# Substitutions in a minibinder against a bacterial DUF192 domain-containing protein

The target is a bacterial DUF192 domain-containing protein.

Target sequence: MHTSILKKGDQILVTKVRIAKTFFERFSGLMGQKQITIEDVLVFPKCNSVHTFFMRISIDVIFVSAQGVVTQVFSNLNPWRLLLPQKKAAHCIEMPSDEASKMGISIGDSLSCEGVF

Starting minibinder sequence: QPPFPFRFYNITSKKDREILILIARAILALRDGNNELVRRILKKLESMEMKEEFKPYVEFIKKMLEKQ

Co-folded model of the target and the binder:
Amino acid sequence: MHTSILKKGDQILVTKVRIAKTFFERFSGLMGQKQITIEDVLVFPKCNSVHTFFMRISIDVIFVSAQGVVTQVFSNLNPWRLLLPQKKAAHCIEMPSDEASKMGISIGDSLSCEGVF
Amino acid sequence: QPPFPFRFYNITSKKDREILILIARAILALRDGNNELVRRILKKLESMEMKEEFKPYVEFIKKMLEKQ
């Protein structure tokens, strides 16, 4: 699995964020996990629609534009949901519930993920 | 590495939205054990032309139904 660094401005949010590149990684995401931590934060390049099928836990889902500007934040998204294509979204990030709030991520923030956005 | 549509990339058409909704309905039907509904949805999905990124979901649904 490829990894990168997720930042908000100069602030490092995740030192080793995972990037979903293979078919299985992009299909499964965090599916089936009973517990996840900051080490499980996952970036889906070029993704504007997300599902939580087979998830056992709620997660936070963040969409960013092609330039890394946060366009939507879905806090505590329950399992077995489909988020239909989000306007202006180019990439998405899945993380543990409440982590987006703990990291201070809000709509309009500029995020970066080396190699992706 | 070239861009590819492995997960719902640039979904802008009504047809693609319909396919997403059908995939979601089939997965929910699998969870609920409603195999008849899964088979009906699969038949419809298999009659539709679709992006390569959707085909693995259809194959996944088929494999999961066989394991029911």

All structures and binding effects described here are computed, and none has been measured.

## The N-terminal loop and the helical face

Round 1 introduces R7E+A24L into the starting design, the first parent, and is predicted to impair binding severely. In the parent, loop residue R7 lies against target F44 and C47, and A24 in helix 1 meets target F53 and L82. The variant cannot be placed reliably on the target. Either the charge reversal or the added bulk could be responsible, and neither is kept.

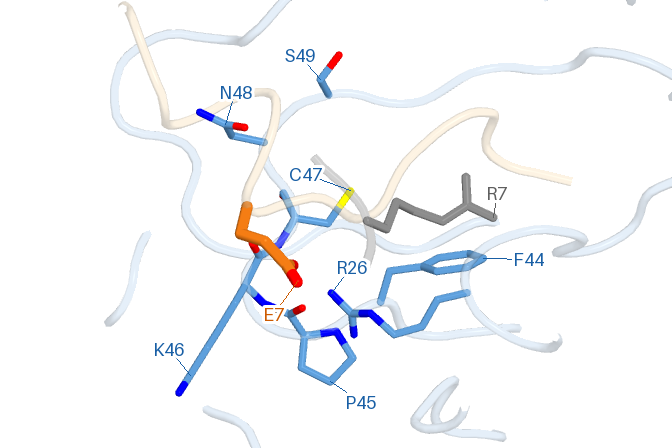
R7E overlaid on the parent's pose near target F44, K46 and C47, with the old side chain gray, the new one orange and target residues blue. The close-ups each come from a single predicted structure, whose polar contacts are dashed; only those that persist from model to model count as bonds in the text.

In round 2, F4P+Y57Q is predicted to improve binding and becomes the parent. Binder F4 has no stable partner, whereas P4 rests its compact nonpolar ring on target F27 and M31. In helix 3, Q57 gives up the packing and hydrogen bond that Y57 makes with target H51.

The binder also shifts: its F6 and R7 backbones now hydrogen-bond to target H51, while R7 leaves target F44 and C47 and F8 loses its backbone bond to target N48. Removing the tyrosine may free the histidine for the loop, but the two substitutions cannot be credited separately.

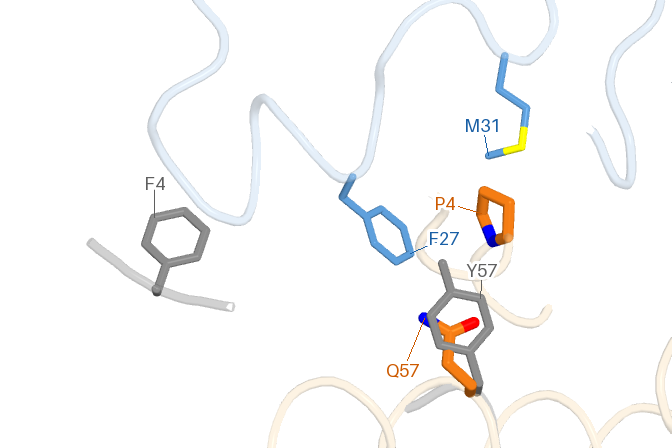
F4P+Y57Q with target F27 and M31, the earlier binder overlaid on the variant's pose.

Round 3 tests I27A, which is predicted to improve binding greatly and is carried forward. Both side chains reach from helix 1 to target F53 and F54. With alanine, binder P4 and L30 also meet target F54, and F8 reaches target C92, although some contacts lapse, including P5 with target F54 and I21 with target L84. A methyl group plausibly lets the helix settle against the aromatic rings more comfortably than branched isoleucine does.

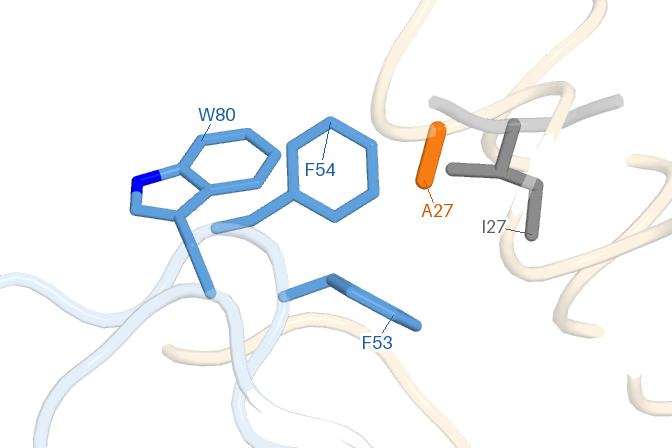
I27A beside target F53, F54 and W80.

R7E+E52I, in round 4, is predicted to impair binding sharply and is discarded. The parent's R7 pairs its backbone with target H51, lies against target H51 and M55, and forms a salt bridge with target E94. In the variant's altered pose, E7 sits among target F44, C47 and V50, close to the like charge of E94. Repulsion is a reasonable explanation, though not an isolated one. At position 52, isoleucine loses only a glancing contact with target F23.

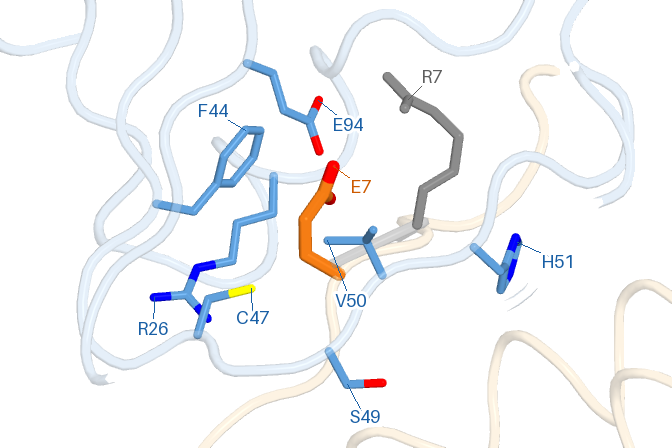
R7E among target F44, C47, V50, H51 and E94.

## Helix 1 and the margins of the interface

Round 5, M50L, leaves predicted binding essentially unchanged, so the parent stays. Neither side chain at this binder loop position holds a contact with the target. Binder R17 and I21 gain contacts with target L84, and A24 with target L82, without evident benefit.

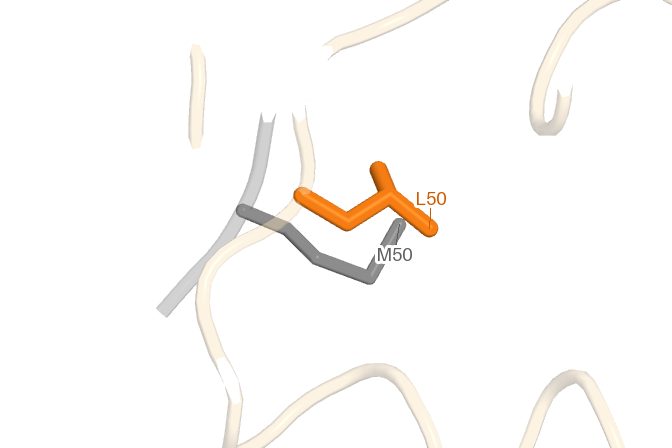
M50L, with no target residue near enough to be shown.

In round 6, L20A is predicted to impair binding and is dropped. Binder L20 makes a hydrophobic contact with target L82, which alanine scarcely reaches. New contacts from Y9 and I11 to target S49, and from A24 to target L82, apparently do not compensate. Unlike position 27 on the same helix, this site seems to need a longer side chain to span the gap.

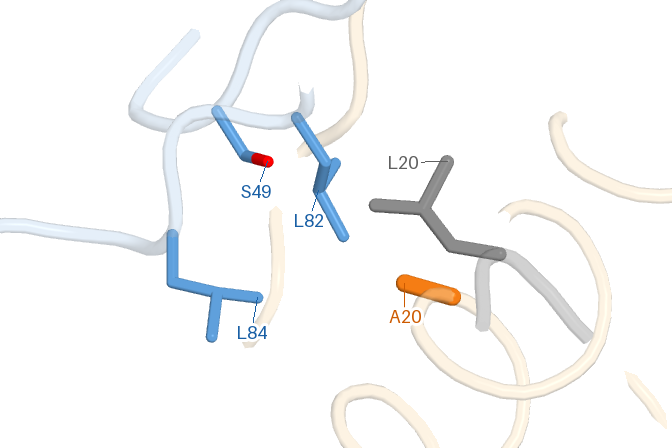
L20A near target S49, L82 and L84.

The I23L substitution of round 7 has no appreciable predicted effect on binding and is not adopted. Neither isomer engages the target steadily, and the accompanying change is small: binder P5 replaces P4 against target F54.

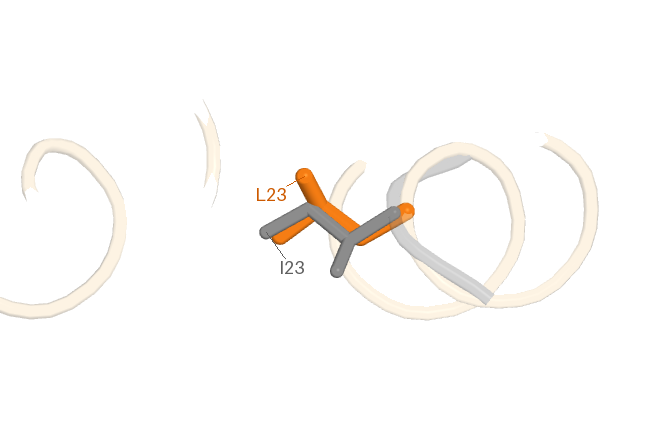
I23L, with no target residue within drawing distance.

## Helix 3 and the proline-rich segment

Round 8 combines P5F+Q57Y and is predicted to impair binding heavily, leaving the parent in place. Binder P5 only grazes target L30, as Q57 does target H51 and F54, yet the variant has no dependable binding pose. Large rings at these sites may crowd the arrangement reached in round 2, but there are no modelled contacts to confirm this.

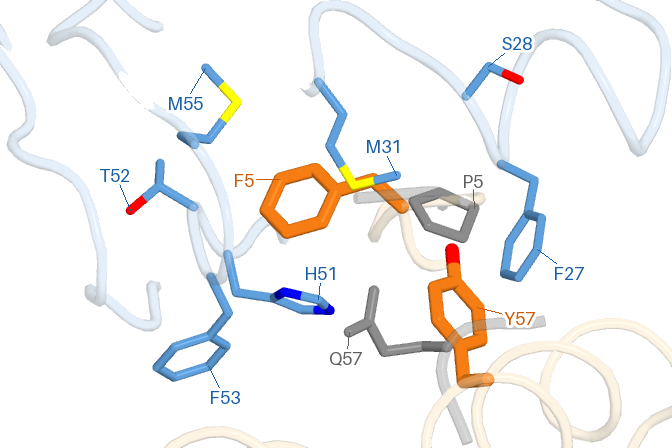
P5F+Q57Y with target F27, M31, H51, F53 and M55.

With P56A+V58I, round 9 is predicted to improve binding, and both substitutions pass into the parent. Binder P56 touches target F27, while A56 touches both F23 and F27. Position 58 has no lasting target contact as either residue. In the loop, P4 moves from target F54 to F27, P5 takes up target F54, and R7 adds a hydrogen bond to the target H51 backbone, while F8 leaves target C92. Replacing a helical proline may let helix 3 fit the aromatic patch better, although I58 could contribute from within the binder.

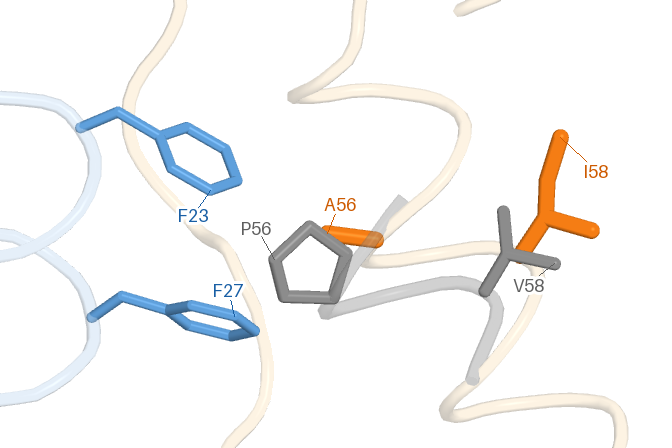
P56A+V58I with target F23 and F27.

Round 10, P3F+N10G, is predicted to impair binding by a wide margin and is rejected. Binder P3 rests on target F27, but F3 lies on target F54 in a shifted pose. G10 trades the packing of N10 on target K46 for backbone hydrogen bonds to target K46 and N48. Meanwhile binder P4, P5 and F6 lose target F27, F54 and F23, respectively. The new bonds seem a poor exchange for this nonpolar packing, and glycine may also make the loop costlier to order.

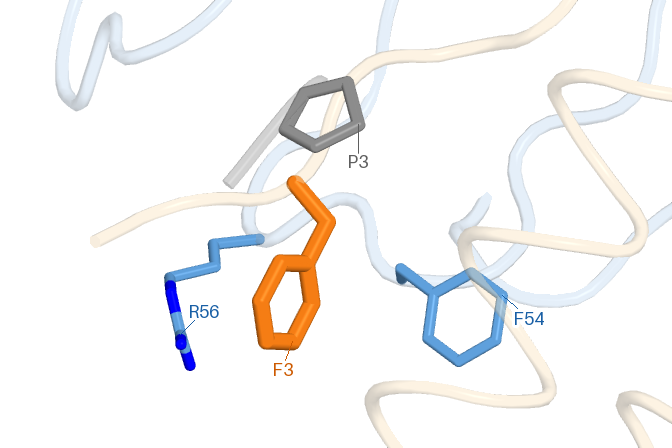
P3F near target F54 and R56, the earlier binder overlaid on the variant's pose.

## The loop along target residues 44 to 51

In round 11, F8M+A56E is predicted to impair binding, and the parent is retained. M8 keeps the partners of F8, target F44, C47, V50 and E94, though a flexible chain may fill that site less well than a ring. E56 keeps target F23 but loses F27, and it brings a charge to an aromatic surface. Binder R7 also loses its added hydrogen bond to target H51. Either substitution could account for the decline.

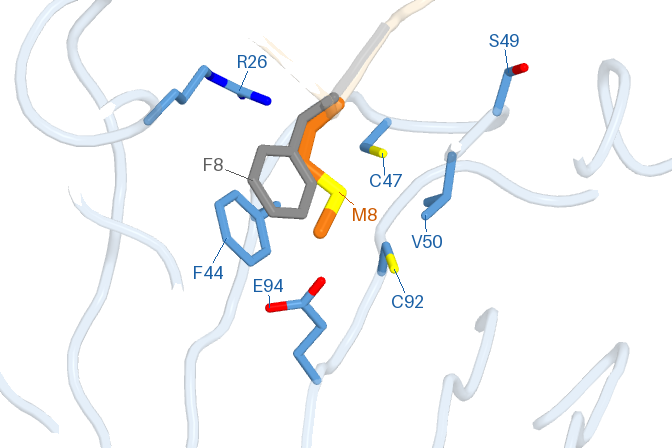
F8M among target F44, C47, V50 and E94.

Round 12 makes Y9F+I11L, which is predicted to impair binding strongly and is not kept. F9 preserves the backbone bonds of Y9 to target N48 and S49 and its packing on target H51. L11, like I11, bonds to target N48 and touches P85, and it also reaches target S49. The losses lie elsewhere: P5 leaves target F54, F6 leaves target F27, and R7 loses its added bond to target H51. Contacts at the substituted sites do not explain so large an effect.

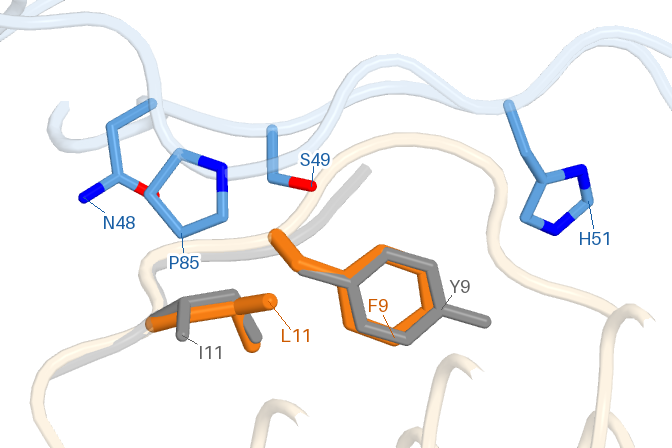
Y9F+I11L beside target N48, S49, H51 and P85.

R7N+A27I follows in round 13 and is predicted to impair binding greatly, so the parent stands. N7 keeps the backbone pairing with target H51 and touches target M31, but loses the added H51 bond, the M55 contact and the salt bridge to target E94. I27 still meets target F53 and F54, while binder L30 loses F54. Both substitutions are plausible causes: asparagine is short and uncharged, and isoleucine reverses the change of round 3.

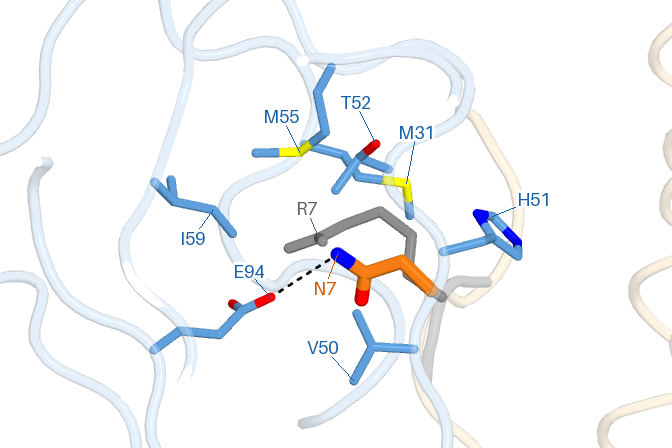
R7N with target M31, H51, M55 and E94.

Round 14 tests F6W+L30A, a pair that is predicted to impair binding and is set aside. W6 reproduces the contacts of F6 with target F23, R26 and F27, along with its backbone bond to target H51. A30 no longer reaches target F54, although binder M64 now does, and binder E52 and E53 both lose target F23. The cost could come from the missing leucine or from accommodating the larger indole.

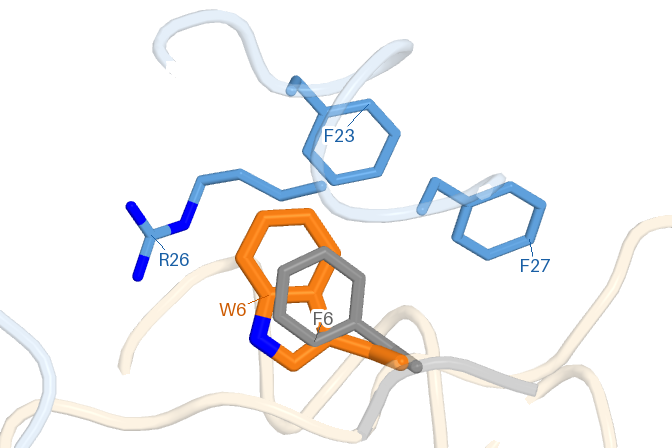
F6W against target F23, R26 and F27.

In round 15, Y9W alone is predicted to impair binding severely, and tyrosine is retained. W9 maintains the backbone bonds to target N48 and S49 and still lies on target H51. Earlier in the loop, however, P4 moves from target F27 to F54, P5 loses target F54, and R7 loses its added bond to target H51. This suggests that a bigger ring at position 9 disturbs the seating of the loop as a whole.

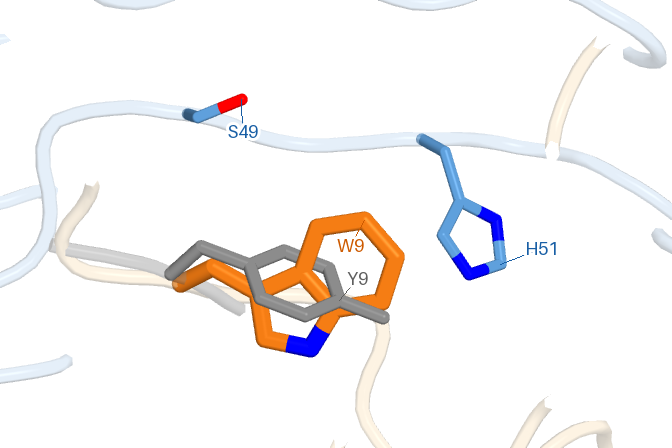
Y9W beside target S49 and H51.

The Y9A+N10G variant of round 16 is predicted to impair binding sharply and is discarded. A9 loses the backbone bonds and ring packing of Y9 and merely brushes target R26, K46 and C47. G10 only skims target K46, the partner of N10, and N48. Binder R7 also loses its backbone pairing with target H51 and its contact with target M55. Removing a ring while adding a flexible glycine probably leaves the loop too loose to hold its alignment.

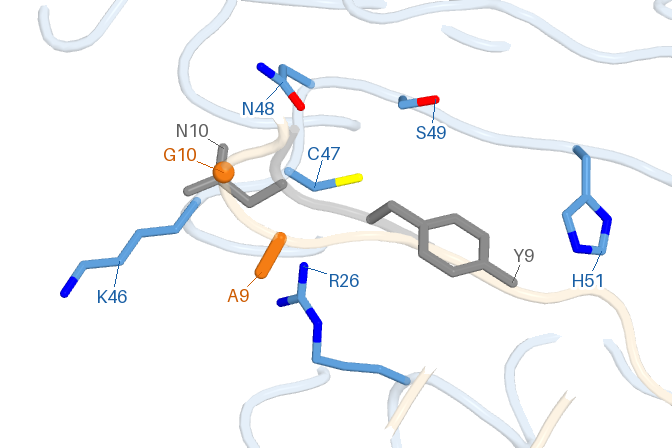
Y9A+N10G near target K46, C47, N48, S49 and H51.

Round 17, Y9F+I21V, is predicted to impair binding and is not adopted. F9 again keeps the contacts of tyrosine, while the shorter V21 nearly loses target L84, and binder P4 leaves target F27. Reduced hydrophobic reach from helix 1 may contribute. Both variants carrying Y9F fare worse than the parent, which hints at a role for the hydroxyl, but neither isolates it.

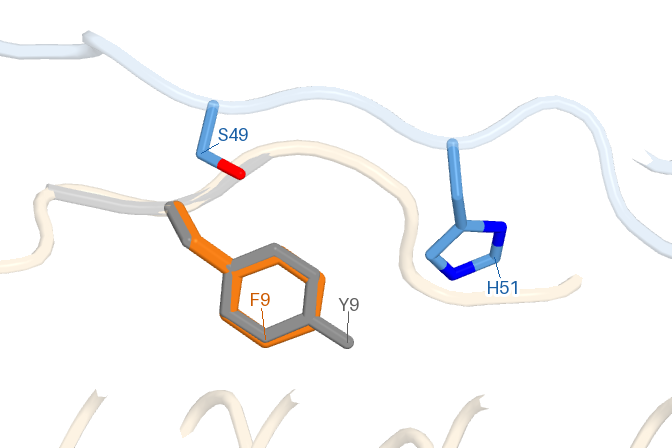
Y9F next to target S49 and H51.

## The interface as a whole

The best design is the parent established in round 9, which carries F4P+I27A+P56A+Y57Q+V58I. It is predicted to bind far better than the starting design, and its interface is modelled with confidence.

Final sequence: QPPPPFRFYNITSKKDREILILIARAALALRDGNNELVRRILKKLESMEMKEEFKAQIEFIKKMLEKQ

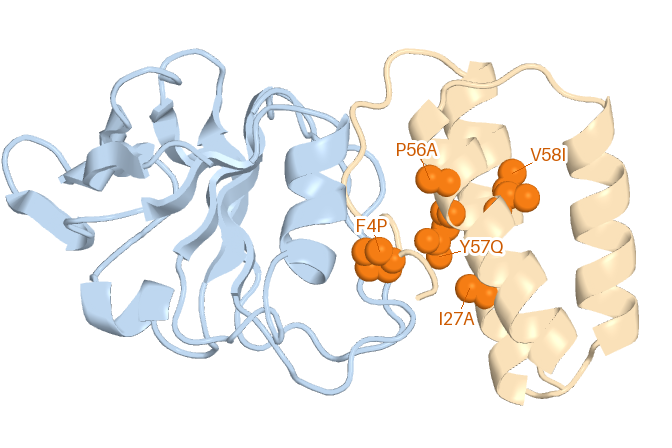
The final complex, with the target pale blue, the binder pale orange and the side chains that differ from the start as orange spheres.

The predictions favor a binder whose N-terminal loop hydrogen-bonds through its backbone to target N48, S49 and H51. Along that loop they favor phenylalanine at position 6 against target F23 and F27, arginine at 7 within reach of target E94, phenylalanine at 8 against target F44 and V50, and tyrosine at 9 on target H51. Prolines at 3 to 5 cover target F27 and F54, while binder N10 and I11 meet target K46 and P85. Most of these preferences rest on paired substitutions, so the evidence for the intact loop is stronger than that for any one residue.

On the helices, the predictions favor nonpolar side chains sized to the available space. Alanine suits position 27, against target F53 and F54, whereas position 20 does better with leucine reaching target L82, and single substitutions support both. Paired substitutions point to alanine at 56 against target F23 and F27, isoleucine at 21 on target L84, leucine at 30 on target F54, and glutamine over tyrosine at 57. Positions 23 and 50, which lack stable target contacts, tolerate leucine without gain.

The predictions disfavor tryptophan at position 9, alanine at 20 and isoleucine at 27. With less certainty about the individual cause, they also argue against losing the positive charge at 7, or placing aromatic rings at 3 or 5, glycine at 10, leucine at 24 or an acidic side chain at 56.